Q: The target is a bacterial acyl-CoA thioesterase. Where does the 93-residue minibinder sit on it?

Target: MGLRRLGAGPRTQLLAALQPMATPYRHTIRVRYGEVDKQGVVFNAHYMAYMDDALENWLLGIREVRAKLGWEMMLRRTTIDFLGSVTDGDLLDIDLAIRHWGRTSWSLGYRGSHEGRLIFSAEVLYVSVHAPEYTKMETPAEIRAYMGPETDLDGAPV

Starting binder: MEPEFYELTASSGRIYEVVLARNDDGSAFGVRLTDEEGNQVLNYWVPLRSEEERARNLSQSELVRRYRSPLLRNHPYQRRVLEELAAGLAAQE

Backbone model:
Amino acid sequence: MGLRRLGAGPRTQLLAALQPMATPYRHTIRVRYGEVDKQGVVFNAHYMAYMDDALENWLLGIREVRAKLGWEMMLRRTTIDFLGSVTDGDLLDIDLAIRHWGRTSWSLGYRGSHEGRLIFSAEVLYVSVHAPEYTKMETPAEIRAYMGPETDLDGAPV
Amino acid sequence: MEPEFYELTASSGRIYEVVLARNDDGSAFGVRLTDEEGNQVLNYWVPLRSEEERARNLSQSELVRRYRSPLLRNHPYQRRVLEELAAGLAAQE
């Protein structure tokens, strides 16, 4: 057993410095008793909150940049496919990455799974806005760099 | 704060690439743990809720010991690797 600090080569350090957390990003939640319906499965509306929580967790990486830029987002459209179900106590893994970059708009792909089985697949369209006036803005280069390139999440998670 | 990079040889003999990072305002701590096959065993931001945690005085071993990820709740292997990482960091401090 041992731990060795790396004086890593420039490529490894550069990639990690630009994006210390890998993409697709994964946020895991435990389904709570209050989120399930009479049939013992999560009521569909809660999946929206799970996706919001996943994105906000990912954006912790650039909390200061977001604040300094006044960058915020508004949800414009959500498309969700419900492919399976989970119940209280289950762990739901939510993978997310950019599906499409526009100039002011952008979409995330989301993929929810439980023990490797697909539970939902989604695409959510957002628009970049400047707080506090909440007017549309071009998505800043810093945000585009953090969230990375368009990535296809189709298929089963690994 | 600049990311820190390590190689961990666990007691199992497995080797991990480790990235430890704070987010841009120091309000969250991140651990990325990549196994020999390239799998991200851990890759998650944890908010630092107390001012003591955010103050940047805490050692890396203390931050790793306080690291809480939903993945650890049901994965004792990942928990053990994090414990070994924290011990290795403490030995170097």

A: It covers the target's N-terminal strand, a helix and loop leading into the strand around H27, and a helical stretch from N57 to V65. All structures and binding effects here are computed, and would need experiments to confirm them.

Q: What happens with E4L, in the binder's first strand, and S27G, in a loop?

A: Predicted affinity increases, and this variant becomes the current lead. Binder E4 forms a salt bridge with target R5, and S27 hydrogen-bonds to target R63, while their replacements only graze those arginines. Binder R73 gains a contact with target L91. Glycine may let the loop bend more easily, but the contacts do not clearly explain the gain.

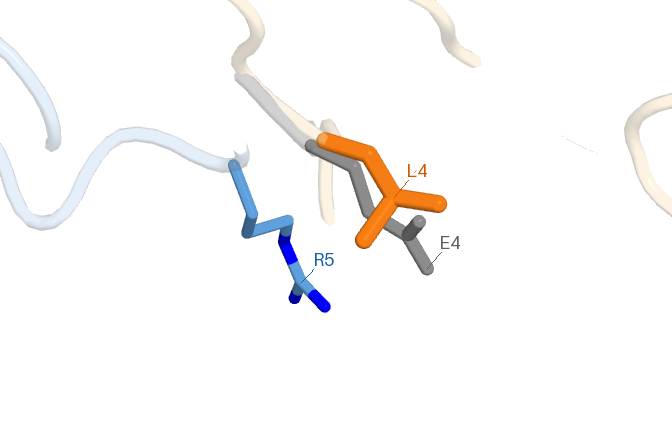
E4L beside target R5, with the old side chain gray, the new one orange and target residues blue. The close-ups each come from a single predicted structure, whose polar contacts are dashed; the text counts only contacts that most of the models share.

Q: Building on that, what about D24W in the same loop and R32I in the third strand?

A: A large predicted loss follows. Binder D24 hydrogen-bonds to the backbone of target R63, E64 and V65, and binder R32 to that of target P20. The variant cannot be placed reliably on the target, plausibly because neither hydrophobic replacement can reproduce those bonds.

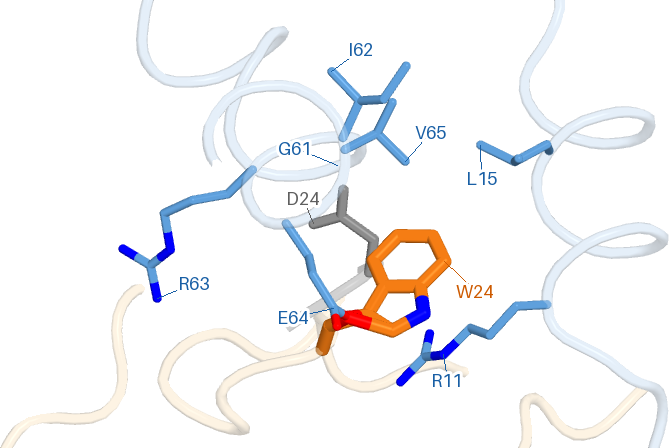
D24W with the target stretch from G61 to V65.

Q: And L89Y with Q92Y, both in the binder's third helix?

A: Predicted affinity decreases sharply. Both tyrosines touch target L3, and Y92 retains the glutamine's hydrogen bond to its backbone. Contacts with target A16, P20 and N57 are lost elsewhere, so the bulkier rings may shift how the whole binder sits.

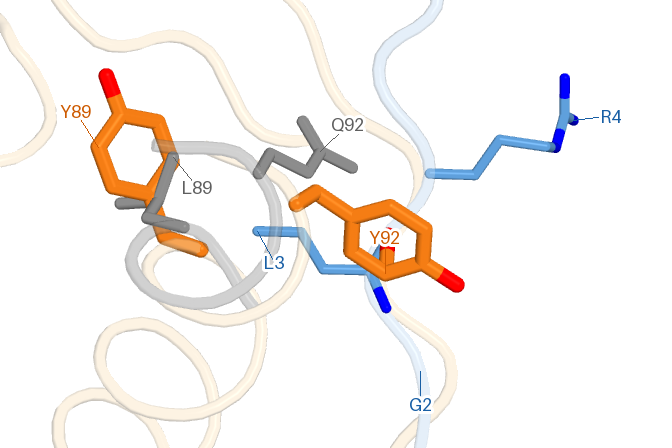
L89Y and Q92Y near target G2, L3 and R4.

Q: How does Q92F fare alongside P70N, in the second helix?

A: The pair is predicted to be deleterious. Binder F92 lies against target L3, R4 and R5, but gives up the hydrogen bond to L3. Binder P70 only brushes the target, and N70 makes no consistent contact. The added packing may not repay the lost bond, though either mutation could be responsible.

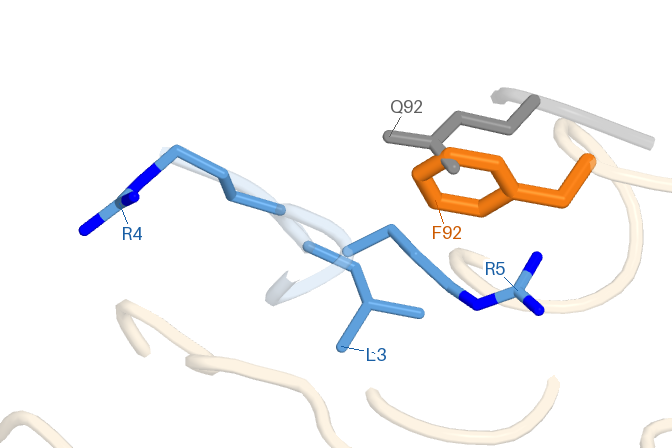
Q92F with target L3, R4 and R5.

Q: What if the loop's two aspartates change, as D24A and D25R?

A: The predicted loss is large, and no dependable binding arrangement emerges. Alanine cannot make D24's side-chain hydrogen bonds. Binder D25 forms a salt bridge with target R63, so arginine there could turn attraction into repulsion.

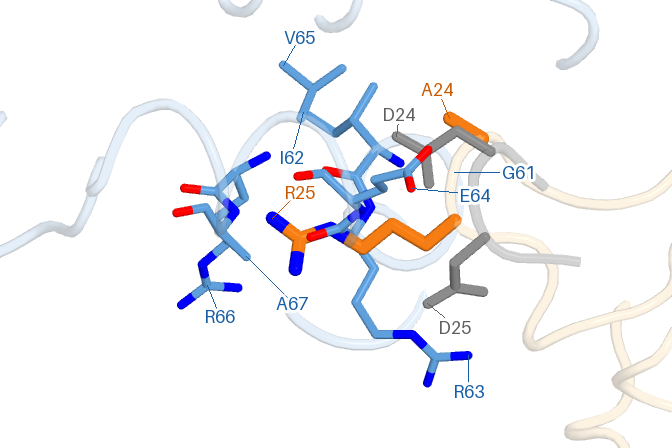
D24A and D25R overlaid on the current lead's pose, beside target G61 to A67.

Q: What about D24E with R32V?

A: This is predicted to be strongly deleterious, with the binder's placement uncertain. Glutamate keeps the charge, but its extra methylene may carry the carboxylate out of reach of the target's backbone amides. Valine also removes binder R32's bond to target P20, so length alone cannot be blamed.

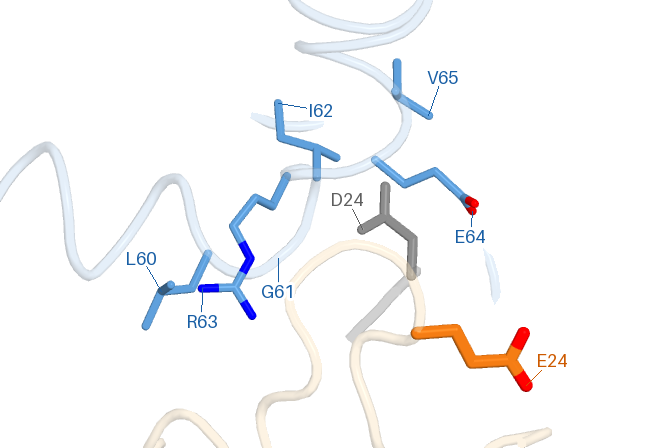
D24E overlaid on the current lead's pose, near target L60 to V65.

Q: And D24S with P3E, near the binder's N-terminus?

A: Predicted affinity decreases greatly, and the new contacts cannot be assigned. In the current lead, P3 rests against target A17, a small nonpolar partner that probably suits a charge poorly. Serine can hydrogen-bond, but its hydroxyl is unlikely to replace the network around D24's carboxylate.

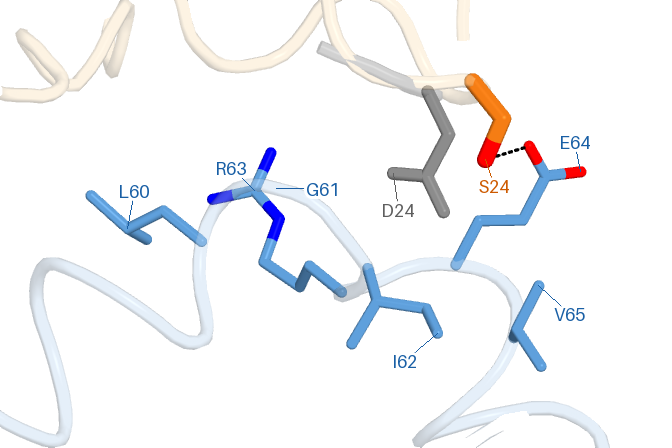
D24S beside target L60 to V65.

Q: What do Y6F in the first strand and N23A in the loop do?

A: They bring a predicted gain, and both carry forward into the current lead. Binder F6 lies along target L3, R4 and R5 just as tyrosine does, suggesting the hydroxyl is dispensable. Binder N23 touches target L60 and G61 and hydrogen-bonds to the L60 backbone, whereas A23 touches only G61. Elsewhere, binder D25 loses its salt bridge but meets target E64, and binder N74 reaches target T28. A small side chain may let the loop settle against the helix, but neither mutation is assessed alone.

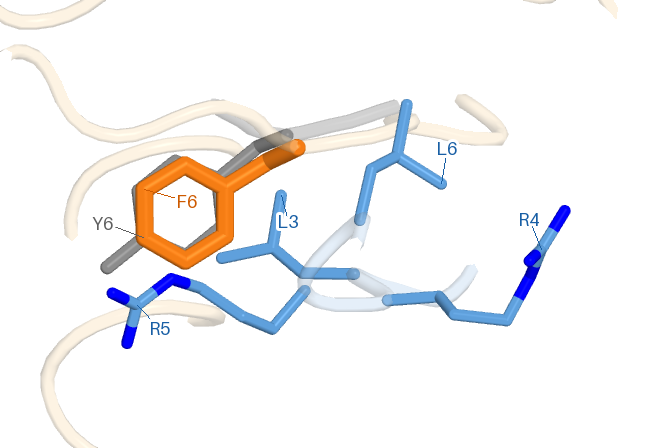
Y6F with target L3, R4, R5 and L6.

Q: How about A21S in the second strand and Y44R in the fourth?

A: A large loss is predicted, leaving no trustworthy model of the complex. Binder A21 only skims target P20, but Y44 nestles against target Y25, H27 and N57 and hydrogen-bonds to H27. A flexible, charged arginine probably replaces that ring poorly, although the serine may contribute too.

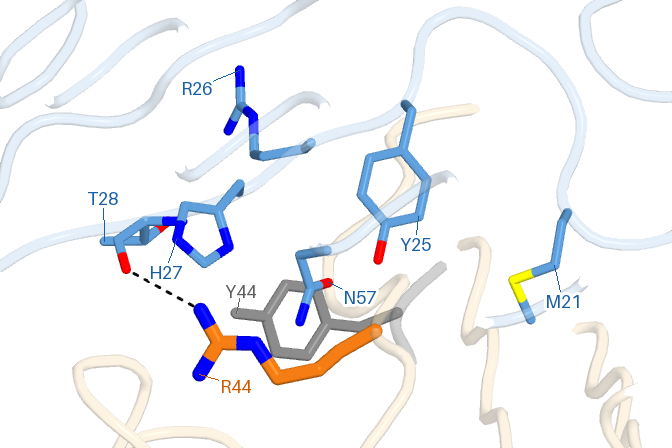
Y44R among target Y25, H27 and N57.

Q: What comes of A23V with L89R?

A: Predicted affinity decreases steeply, and the binding mode is unresolved. Binder A23 sits against target G61, where branched valine may be crowded. Arginine at binder position 89 would also put a charge where leucine makes a hydrophobic contact with target L3.

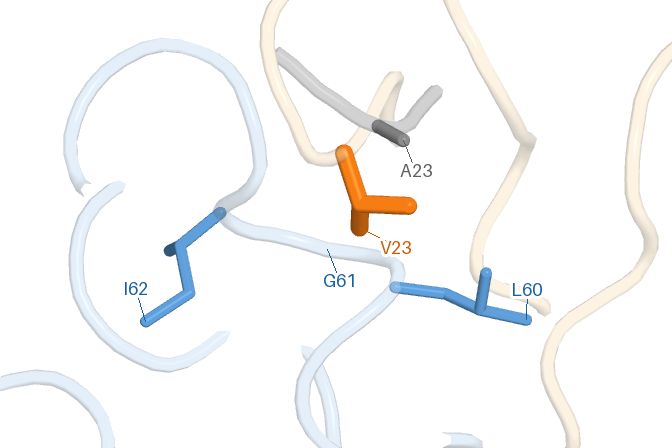
A23V overlaid on the current lead's pose, with target L60, G61 and I62.

Q: And P3L with N43M, in the fourth strand?

A: These are predicted to be highly deleterious, with no clear docking position. Binder P3 touches target A16 and A17. Binder N43 lies against target M21 and A22 and hydrogen-bonds to the A22 backbone. Methionine lacks the amide for that bond and leucine lacks proline's rigidity, and either could matter.

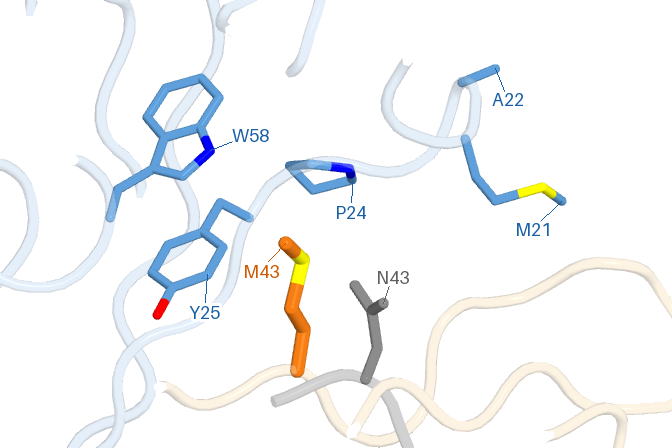
N43M near target M21, A22 and Y25.

Q: What about V19Y in the second strand with L85A in the third helix?

A: The result is a large predicted loss, and the variant's contacts are uncertain. Binder V19 just reaches target P20, and tyrosine may not fit there. Shortening binder L85 would also strip hydrophobic cover from target L3.

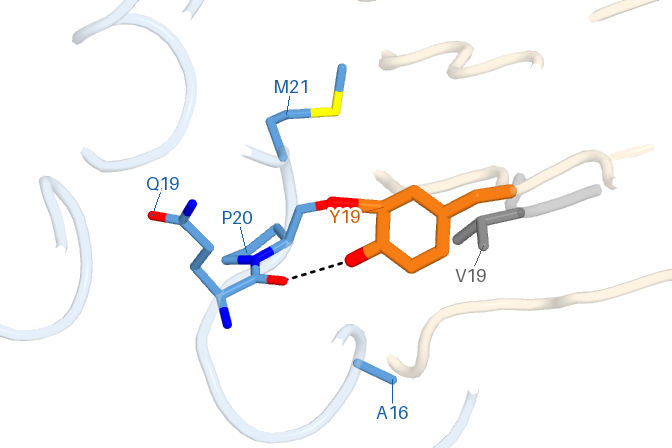
V19Y with target A16, Q19, P20 and M21.

Q: How does A23S do with V31I, in the third strand?

A: Predicted affinity decreases. Binder S23 still meets target G61, and I31, like valine, scarcely reaches target M21. Binder D25 regains its salt bridge with target R63, while binder N74 loses target T28. An unpartnered serine hydroxyl might be costly to bury, but the contacts leave the cause open.

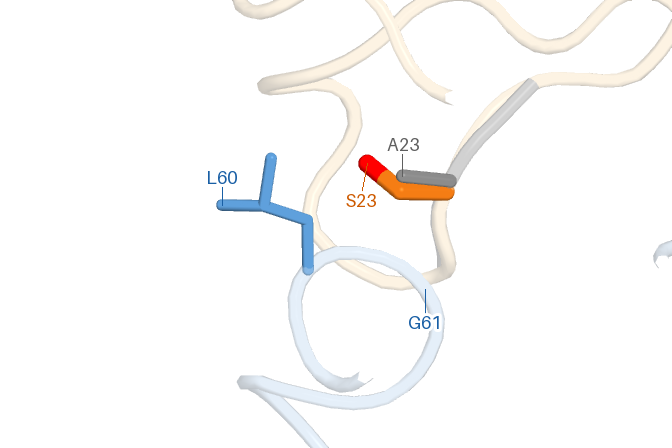
A23S beside target L60 and G61.

Q: What about F6W and L8P, both in the first strand?

A: The predicted loss is severe, and the binder has no well-defined position. Binder F6 and L8 both touch target L3, on a strand that pairs with the target's backbone. Proline lacks an amide hydrogen and tends to distort strands, so it may break that pairing. Tryptophan's bulk could add strain.

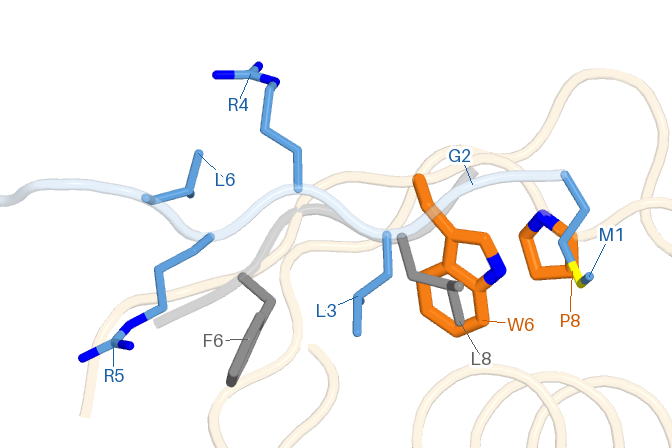
F6W and L8P overlaid on the current lead's pose, along target M1 to L6.

Q: And A10N, in that same strand, with L85M?

A: This variant is predicted to be strongly deleterious. Binder position 10 only grazes target M1 either way, while M85 makes much less contact with target L3 than leucine does. Farther off, binder Y44 loses its contact with target Y25 and its hydrogen bond to target H27. Looser packing in both patches may account for the drop.

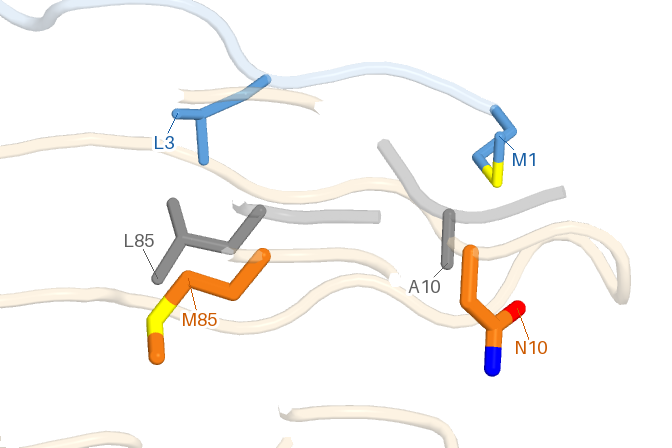
A10N and L85M with target M1 and L3.

Q: Which design is best overall?

A: The one carrying E4L, Y6F, N23A and S27G, which shows a large predicted gain over the start and a confidently modelled interface.

Its sequence: MEPLFFELTASSGRIYEVVLARADDGGAFGVRLTDEEGNQVLNYWVPLRSEEERARNLSQSELVRRYRSPLLRNHPYQRRVLEELAAGLAAQE

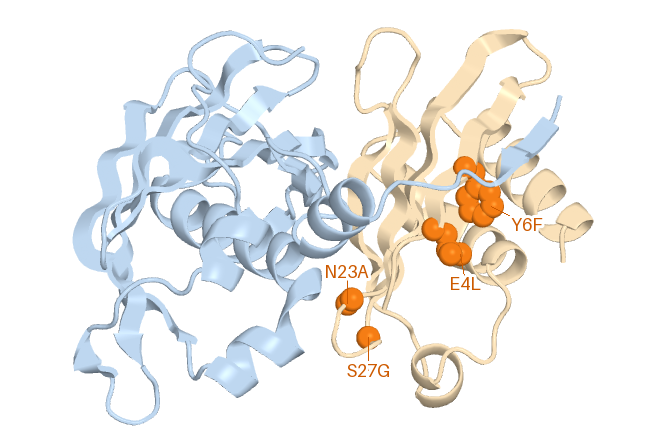
The final complex, with the target pale blue, the binder pale orange and the side chains changed from the start as orange spheres.

Q: So what does this target want from a binder?

A: The mutations come in pairs, so preferences at single positions are inferences. The predictions favor an unbroken binder strand, with F5, E7 and T9 pairing to the backbone of target L6, R4 and G2, and a phenyl ring at binder position 6. They favor binder leucines 8, 85 and 89 around target L3, with Q92 bonding to its backbone.

At the target's helical stretch, the favored binder has a small alanine at 23 and aspartate at 24. In the middle, binder R32 and N43 supply hydrogen bonds to the target loop's backbone, while aromatic Y44 and W45 cover the surface around target Y25.

The predictions argue against replacing binder D24, putting proline in the paired strand, disturbing those leucines, or trading the backbone-binding side chains at 32 and 43 for hydrophobic ones. The salt bridges from binder positions 4 and 25 appear expendable, since the best design does without them.